# A nanobody against odorant binding protein 20

The starting design is a nanobody (VHH) that sets all three of its CDR loops against a largely helical, acidic face of odorant binding protein 20.

Target sequence: MFSLLVLGFLCGVSALTEEQQQIMESLHAECISQTGATEDMIVNARNGDFSEDNKLKCYMKCVFEELGVLDDDGKVDIDGILAMLPDEYKDVATTVFNKCGTQAGTDVCDAIFQTHKCYYAANSEHYFLP

Starting nanobody: QVQLQESGGGLVQAGGSLRLSCAKSGRGQLILAMGWFRQAPGKEREFVAAISRNDGSTNYADSVKGRFTILRDKGMNTAYLQMNSLEPEDTAVYYCAAEHFVPYRGGLEPFWGQGTQVTVSS

Backbone model:
């Protein structure tokens, strides 16, 4: 879970390296292309409005899959996600990830969608979607 | 695991053209750039061309500018190298390369194809 885009937006900031920004932009573009999720769905999800649209659910799965933090069974590799976060967010993120784990769902897209809803409920202030 | 497969190499007469393809296969490995390198016998591998995923920006070695064009599909699943006005000095094994994200290493790492032979006869 990255809160860096929120900080970057509010501060206009150097919180993200240029490489990290390129990775986030590439994830966004690739996962819209793969799933057909709309910009409005993604913006609304960042604010806790989680459309029950399969396009959004699979967008969330796509982001984890493309980062290489989703195993073949659809379980989230929490240590992999933590390894890419700035140190200042690791403690908050660890608390959220340990509380939520990988949620159950009707398929992998739905399981990751439910996992994101858990993340938001656990800490809406630091919730982030690329 | 991401795999890269080159194709399109072969024998061509000087002044001719070839188009190389590099196809990505495998899951869950975000590719942020693709490119081509080449290695002639007894020489070091040298950069030829690269293309970025996000903005499509390209970069070329001076020796190929104006003659070679790098292209990609929308999803960066395939990169192409259009080689025109080929010269005997272009004879080499051409390798596809990709920069992909590796979470535990905290960044981008290169990944290489097996190579395809291009031979330009005079």
């Amino acid at each position: 879970m990255f809160s860096l885009l929120v900080l970057g937006f509010l501060c206009g900031v150097s919180a993200l390296t240029e490489e990290q920004q390129q990775i986030m932009e590439s994830l966004h573009a690739e996962c819209i292309s793969q799933t057909g999720a709309t910009e409005d769905m993604i913006v609304n999800a960042r604010n806790g409005d989680f459309s029950e649209d399969n396009k959004l659910k699979c967008y969330m799965k796509c982001v984890f899959e493309e980062l290489g933090v989703l195993d073949d069974d659809g379980k989230v590799d929490i240590d992999g996600i933590l390894a890419m976060l700035p140190d200042e967010y690791k403690d908050v993120a660890t608390t959220v990830f340990n509380k939520c784990g990988t949620q159950a769902g009707t398929d992998v897209c739905d399981a990751i969608f439910q996992t994101h809803k858990c993340y938001y409920a656990a800490n809406s202030e630091h919730y982030f979607l690329p | 695991q991401v795999q890269l497969q080159e194709s399109g190499g072969g024998l061509v007469q000087a002044g001719g053209s070839l188009r190389l393809s590099c196809a990505k296969s495998g899951r869950g490995q975000l590719i942020l750039a693709m490119g081509w390198f080449r290695q002639a016998p007894g020489k070091e591998r040298e950069f030829v061309a690269a293309i970025s995923r996000n903005d499509g920006s390209t970069n070329y070695a001076d020796s190929v500018k104006g003659r070679f064009t790098i292209l990609r599909d929308k999803g960066m699943n395939t990169a192409y190298l259009q080689m025109n006005s080929l010269e005997p000095e272009d004879t080499a094994v051409y390798y596809c390369a990709a920069e992909h994200f590796v979470p535990y290493r905290g960044g981008l790492e290169p990944f290489w194809g097996q190579g395809t032979q291009v031979t330009v006869s005079s």

All structures and binding changes described here are computational predictions, not experimental observations. Residues are numbered sequentially along each chain, not by an antibody scheme.

In CDR1, R27 forms a salt bridge with target E65, while L30 and L32 lie against the target helix that carries I23. In CDR2, R53 pairs with target E30, and N54 hydrogen-bonds to target Q22 and S26. CDR3 contributes F101, P103, Y104 and L108. Each variant is compared with its parent sequence, the best design up to that point.

## CDR1 and the middle of CDR3

The first substitution, Q29->R, replaces a CDR1 glutamine that only grazes target E65 and E66. Predicted binding is essentially unchanged, so the parent sequence stays. The arginine merely brushes target E66 and G68 and forms no salt bridge, although the backbone of binder L30 gains a hydrogen bond to E66.

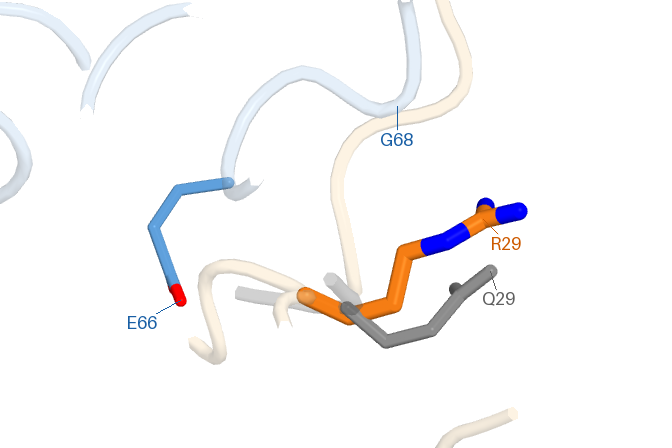
Q29->R beside target E66 and G68, with the old side chain gray, the new one orange and target residues blue. In every panel, a dashed line is a polar contact in that particular model; the discussion ignores those that don't recur across predictions.

In CDR3, P103->I changes a proline that rests on target V69. This variant is predicted to bind much more weakly. It cannot be placed reliably on the target, so its contacts are unknown. Proline restricts the backbone and may hold a loop shape that isoleucine does not.

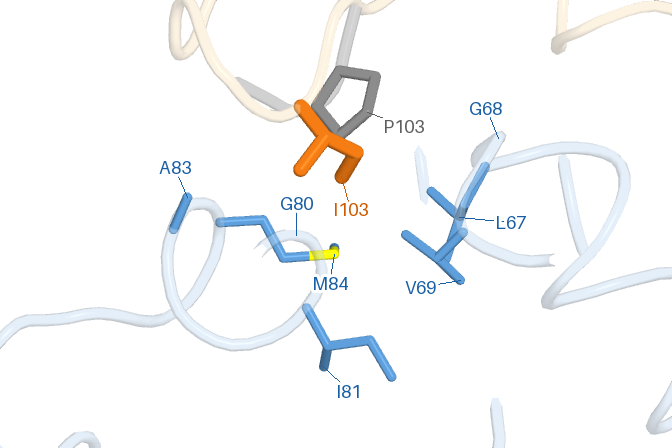
P103->I among target residues including V69, G80 and M84.

Binder L32 lies against target Q22 and I23, and L32->S makes it small and polar. Much weaker binding is predicted. No dependable structure emerges, but serine is probably too short and hydrophilic to cover I23.

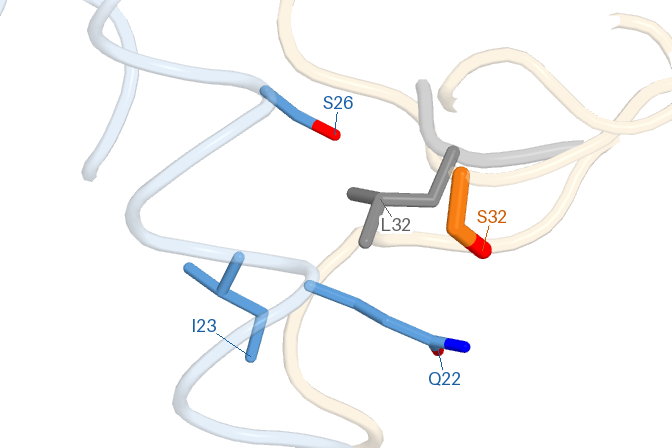
L32->S laid onto the parent's pose, near target Q22, I23 and S26.

G28->E adds a side chain where CDR1 passes lightly over target E65, E66, L67 and G68. The variant is expected to bind more weakly, and its placement is uncertain. The target's glutamates may repel the new charge, or the loop may need glycine's flexibility.

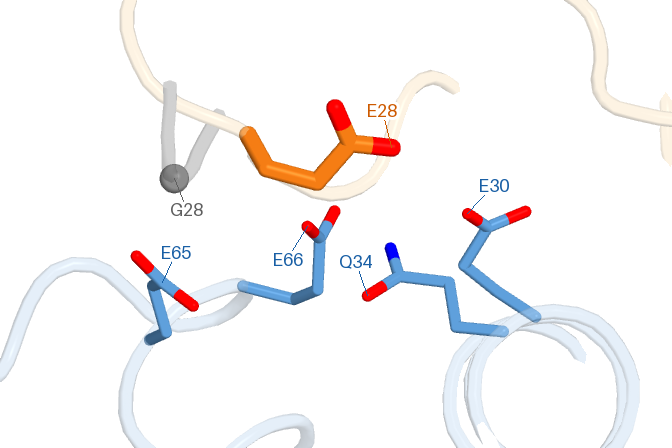
G28->E laid onto the parent's pose, with target E30, Q34, E65 and E66.

Next door, R27->G replaces the binder arginine that pairs with target E65. Predicted binding weakens. The complex is poorly defined, though loss of the salt bridge is a plausible cause. The starting design remains the parent sequence.

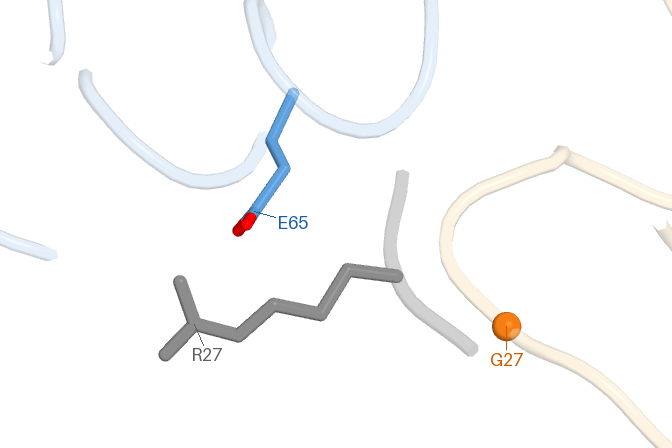
R27->G beside target E65.

L32->M puts a longer, unbranched side chain in place of the leucine that touches target Q22 and I23. This variant is predicted to bind more tightly and becomes the parent sequence. Methionine keeps those contacts and also reaches target S26. The nanobody shifts, bringing its P103 against target G80 and costing its N54 the hydrogen bond to the target Q22 backbone. Together with the serine result, this suggests that the position rewards a nonpolar side chain able to stretch along the helix.

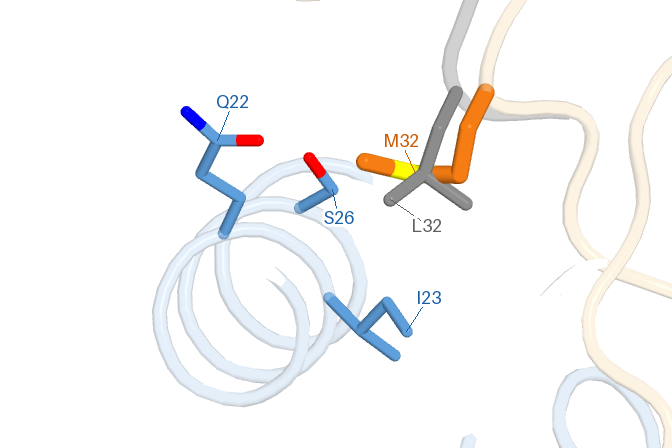
L32->M with target Q22, I23 and S26.

## Along the CDR3 loop

Binder Y104 hydrogen-bonds to target D77 and the G80 backbone, and lies against target D77, D79 and G80. With Y104->L, the nanobody is predicted to bind much more weakly, and tyrosine stays. The new contacts cannot be resolved, but leucine has no hydrogen-bond donor in its side chain and probably suits this acidic patch poorly.

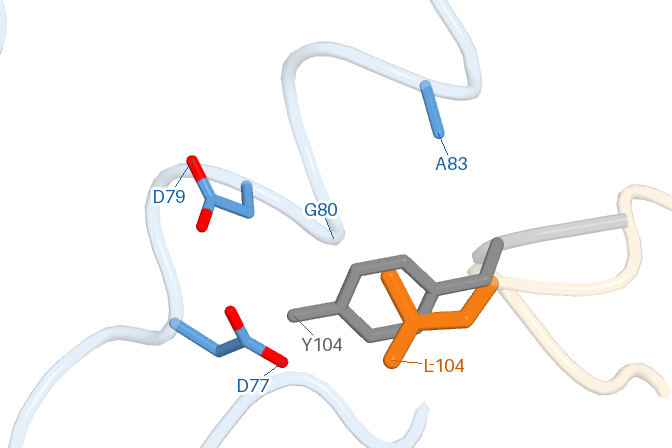
Y104->L with target D77, D79, G80 and A83.

L108->A shortens a binder leucine that leans on target E19. Computed binding is much weaker, so the substitution is dropped. With no trustworthy arrangement to inspect, one can only infer that alanine covers too little of the helix. Even a charged residue such as glutamate offers a hydrocarbon stem for packing.

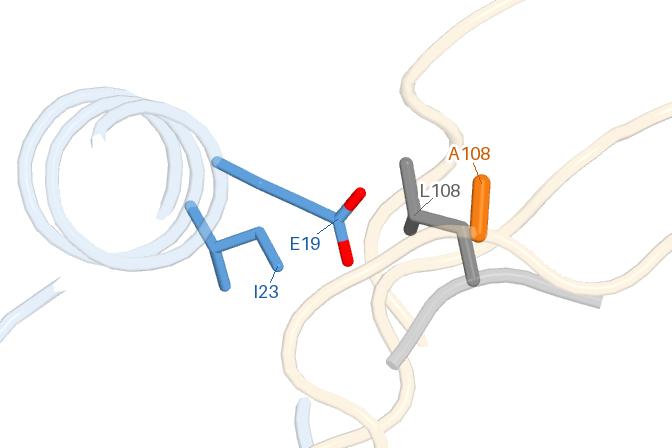
L108->A laid onto the parent's pose, near target E19 and I23.

G106->W places a large aromatic group at a binder position with no consistent target contact. The prediction is tighter binding, and the substitution is carried forward. Tryptophan settles against target L16, Q20, M24 and M84, and its backbone hydrogen-bonds to Q20. Burying this mostly nonpolar patch appears to outweigh the packing that binder Y104 loses against target D77.

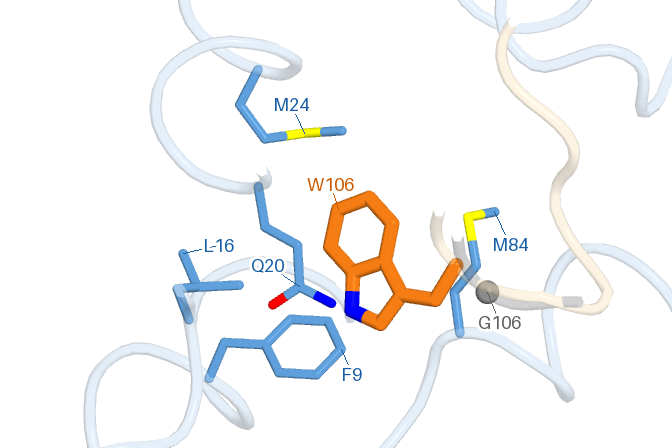
G106->W with target F9, L16, Q20, M24 and M84.

Y104->R exchanges the tyrosine, still hydrogen-bonded to target D77 and G80 and resting on D79 and G80, for a cation. Predicted binding is about the same, and the parent sequence stands. Arginine keeps the packing and forms a salt bridge with D77. That gain may be offset elsewhere: binder L30 loses contact with target I23 and a backbone hydrogen bond to E66, and binder N54 loses its bond to target S26.

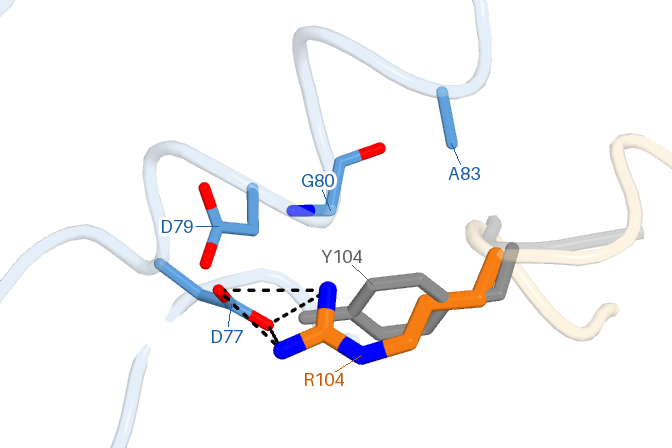
Y104->R with target D77, D79, G80 and A83.

Binder G107 only skims target E19. The variant G107->L is predicted to bind much more weakly and is set aside. No clear binding arrangement is available to explain this; leucine may crowd the helix or distort the turn beside binder W106.

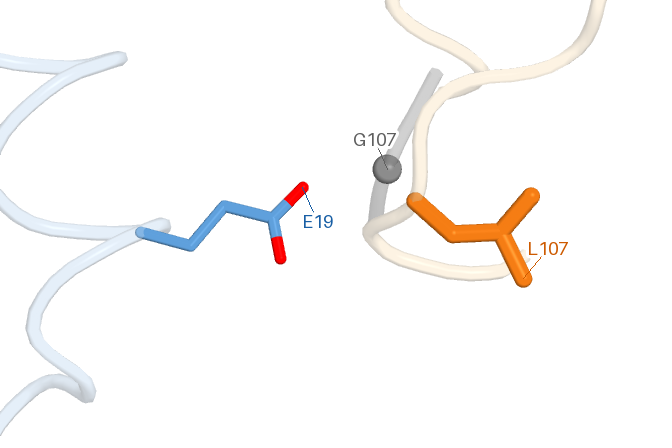
G107->L beside target E19.

W106->V substitutes a small branched side chain for the ring that spans target L16, Q20, M24 and M84. Modelled binding becomes much weaker, so tryptophan is retained. Valine makes only glancing contact with target A83 and M84. The nanobody shifts, and its L30 and L108 lose their packing against target I23, although its Y104 regains packing on target D77. Nonpolar character alone seems insufficient without the size to span the patch.

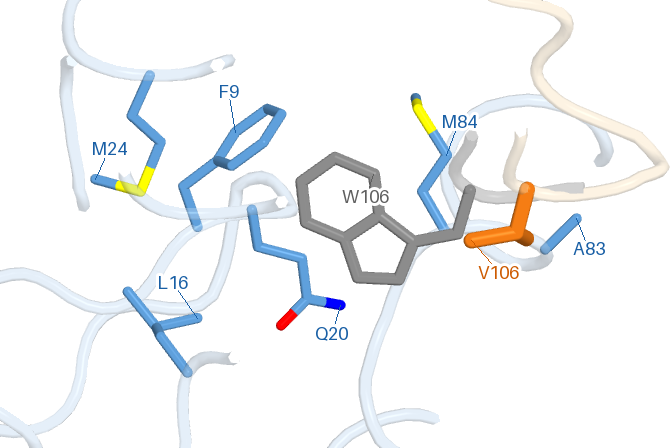
W106->V among target residues including L16, Q20, M24, A83 and M84.

F101->G removes the binder ring that sits against target I23, L67 and M84. The variant is predicted to bind much more weakly and is not kept. Glycine scarcely reaches I23, and the nanobody adopts a different pose. The phenylalanine probably anchors the interface by bridging nonpolar residues from separate helices.

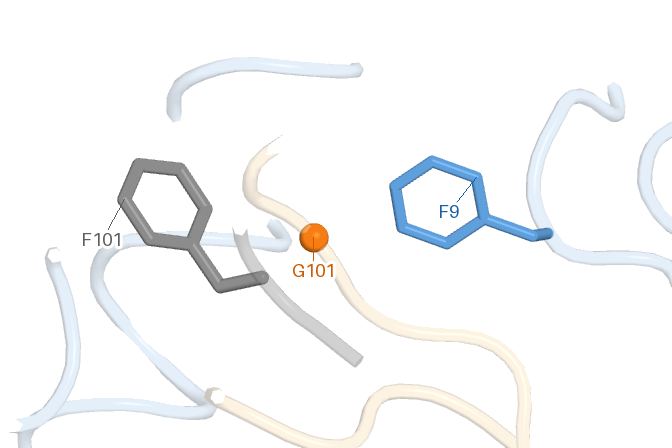
F101->G near target F9, with the parent nanobody laid onto the new pose.

## The CDR1 and CDR3 sides of the site

Q29->R is now made in the parent sequence carrying M32 and W106, where the glutamine lightly touches target E65, E66 and G68. Here the variant is predicted to bind more tightly, and it becomes the parent sequence. Arginine packs against target G68, while binder R27 gains a hydrogen bond to the target L70 backbone and contact with D71. Binder L30 loses contact with target E30. The new arginine forms no salt bridge, so the benefit may come from repositioning CDR1. Its neutral result earlier shows that a substitution's predicted effect can depend on the surrounding sequence.

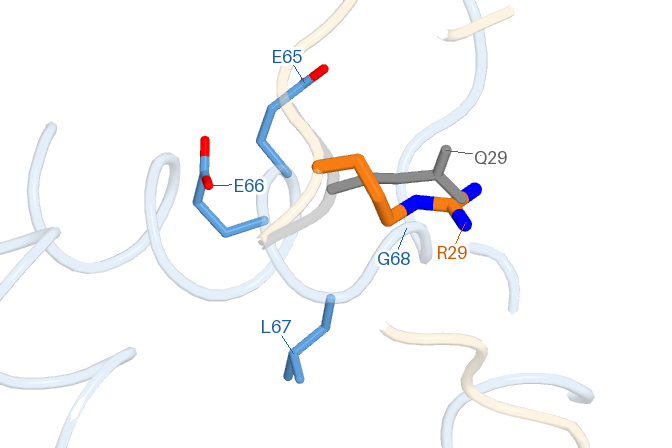
Q29->R with target E65, E66, L67 and G68.

Y104->R also recurs, replacing a tyrosine that hydrogen-bonds to target D77 and lies on D79 and G80. Predicted affinity hardly changes, and tyrosine remains. Arginine forms a salt bridge with D77 and packs against D79; binder P103 gains contact with target L67 as binder R27 loses target D71. Since tyrosine and arginine both serve where leucine does not, a polar link to D77 is the likely requirement.

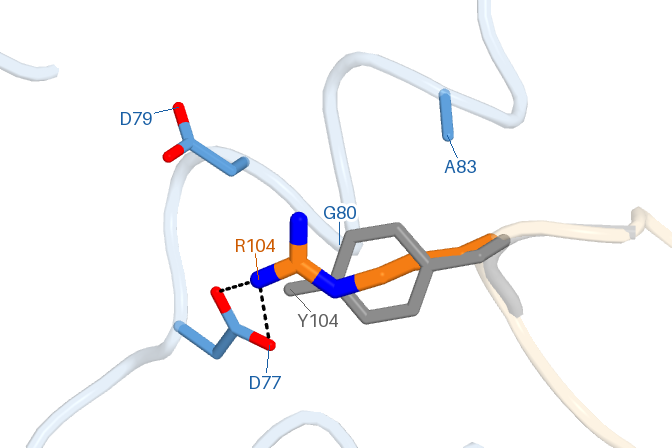
Y104->R near target D77, D79, G80 and A83.

L30->W enlarges a binder leucine that nestles among target I23, S26, L27 and E66, with its backbone hydrogen-bonded to E66. Much weaker binding is predicted, and leucine stays. The variant has no well-defined position on the target. Tryptophan is probably too bulky to fit while keeping the backbone close to E66.

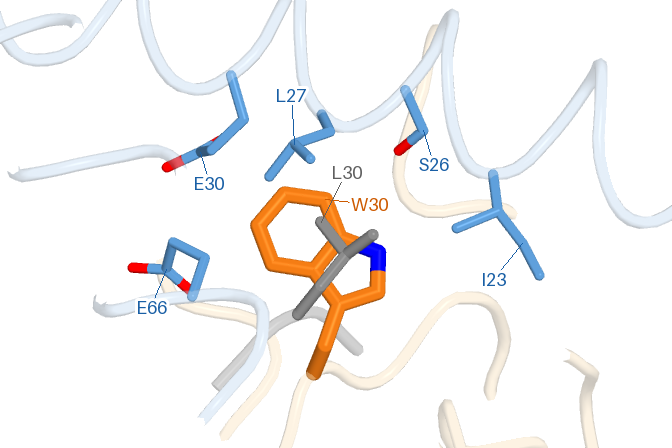
L30->W with target I23, S26, L27, E30 and E66.

W106->G restores the original glycine in place of the ring lying on target L16, Q20, M24 and M84. This variant is predicted to bind more weakly, leaving the parent sequence unchanged. Glycine only brushes M84. Binder Y104 regains packing on target D77, but binder R27 loses target L70 and D71, and binder L30 loses a backbone hydrogen bond to target E66. The tryptophan may therefore help seat CDR1 as well as cover its own patch.

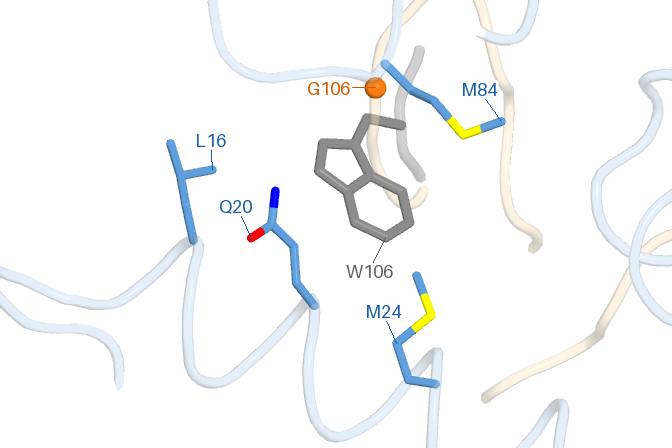
W106->G with target L16, Q20, M24 and M84.

## The whole interface

The best design is L32->M/G106->W/Q29->R. It is predicted to bind much more tightly than the starting nanobody, with moderate confidence in the modelled interface.

Final sequence: QVQLQESGGGLVQAGGSLRLSCAKSGRGRLIMAMGWFRQAPGKEREFVAAISRNDGSTNYADSVKGRFTILRDKGMNTAYLQMNSLEPEDTAVYYCAAEHFVPYRWGLEPFWGQGTQVTVSS

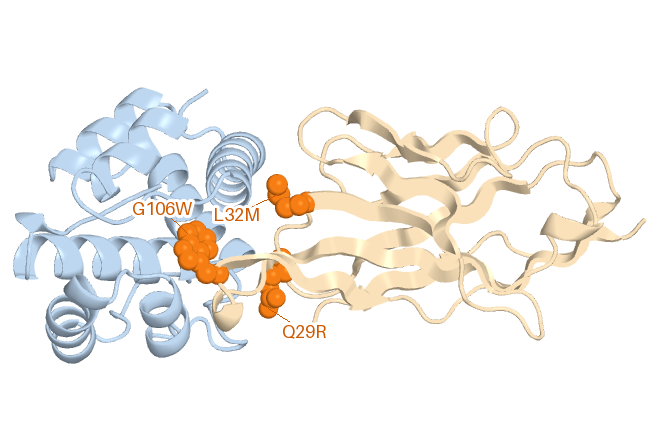
The final complex, with the target pale blue, the nanobody pale orange and the side chains that differ from the start as orange spheres.

For this target, the predictions favor a nonpolar core around target I23: leucine at binder position 30, methionine at 32, phenylalanine at 101 and leucine at 108. Tryptophan at binder position 106 extends that core over target L16, M24 and M84. At the acidic rim, they favor binder R27 for salt bridges with target E65 and D72, and tyrosine or arginine at 104 to engage target D77. Binder R29 helps once M32 and W106 are present.

The predictions argue against shrinking the core side chains, enlarging binder L30 to tryptophan, or removing the polar groups at 27 and 104. They also favor keeping binder G28, P103 and G107, which probably shape the loops, and avoiding an acidic side chain at 28, beside target E65 and E66.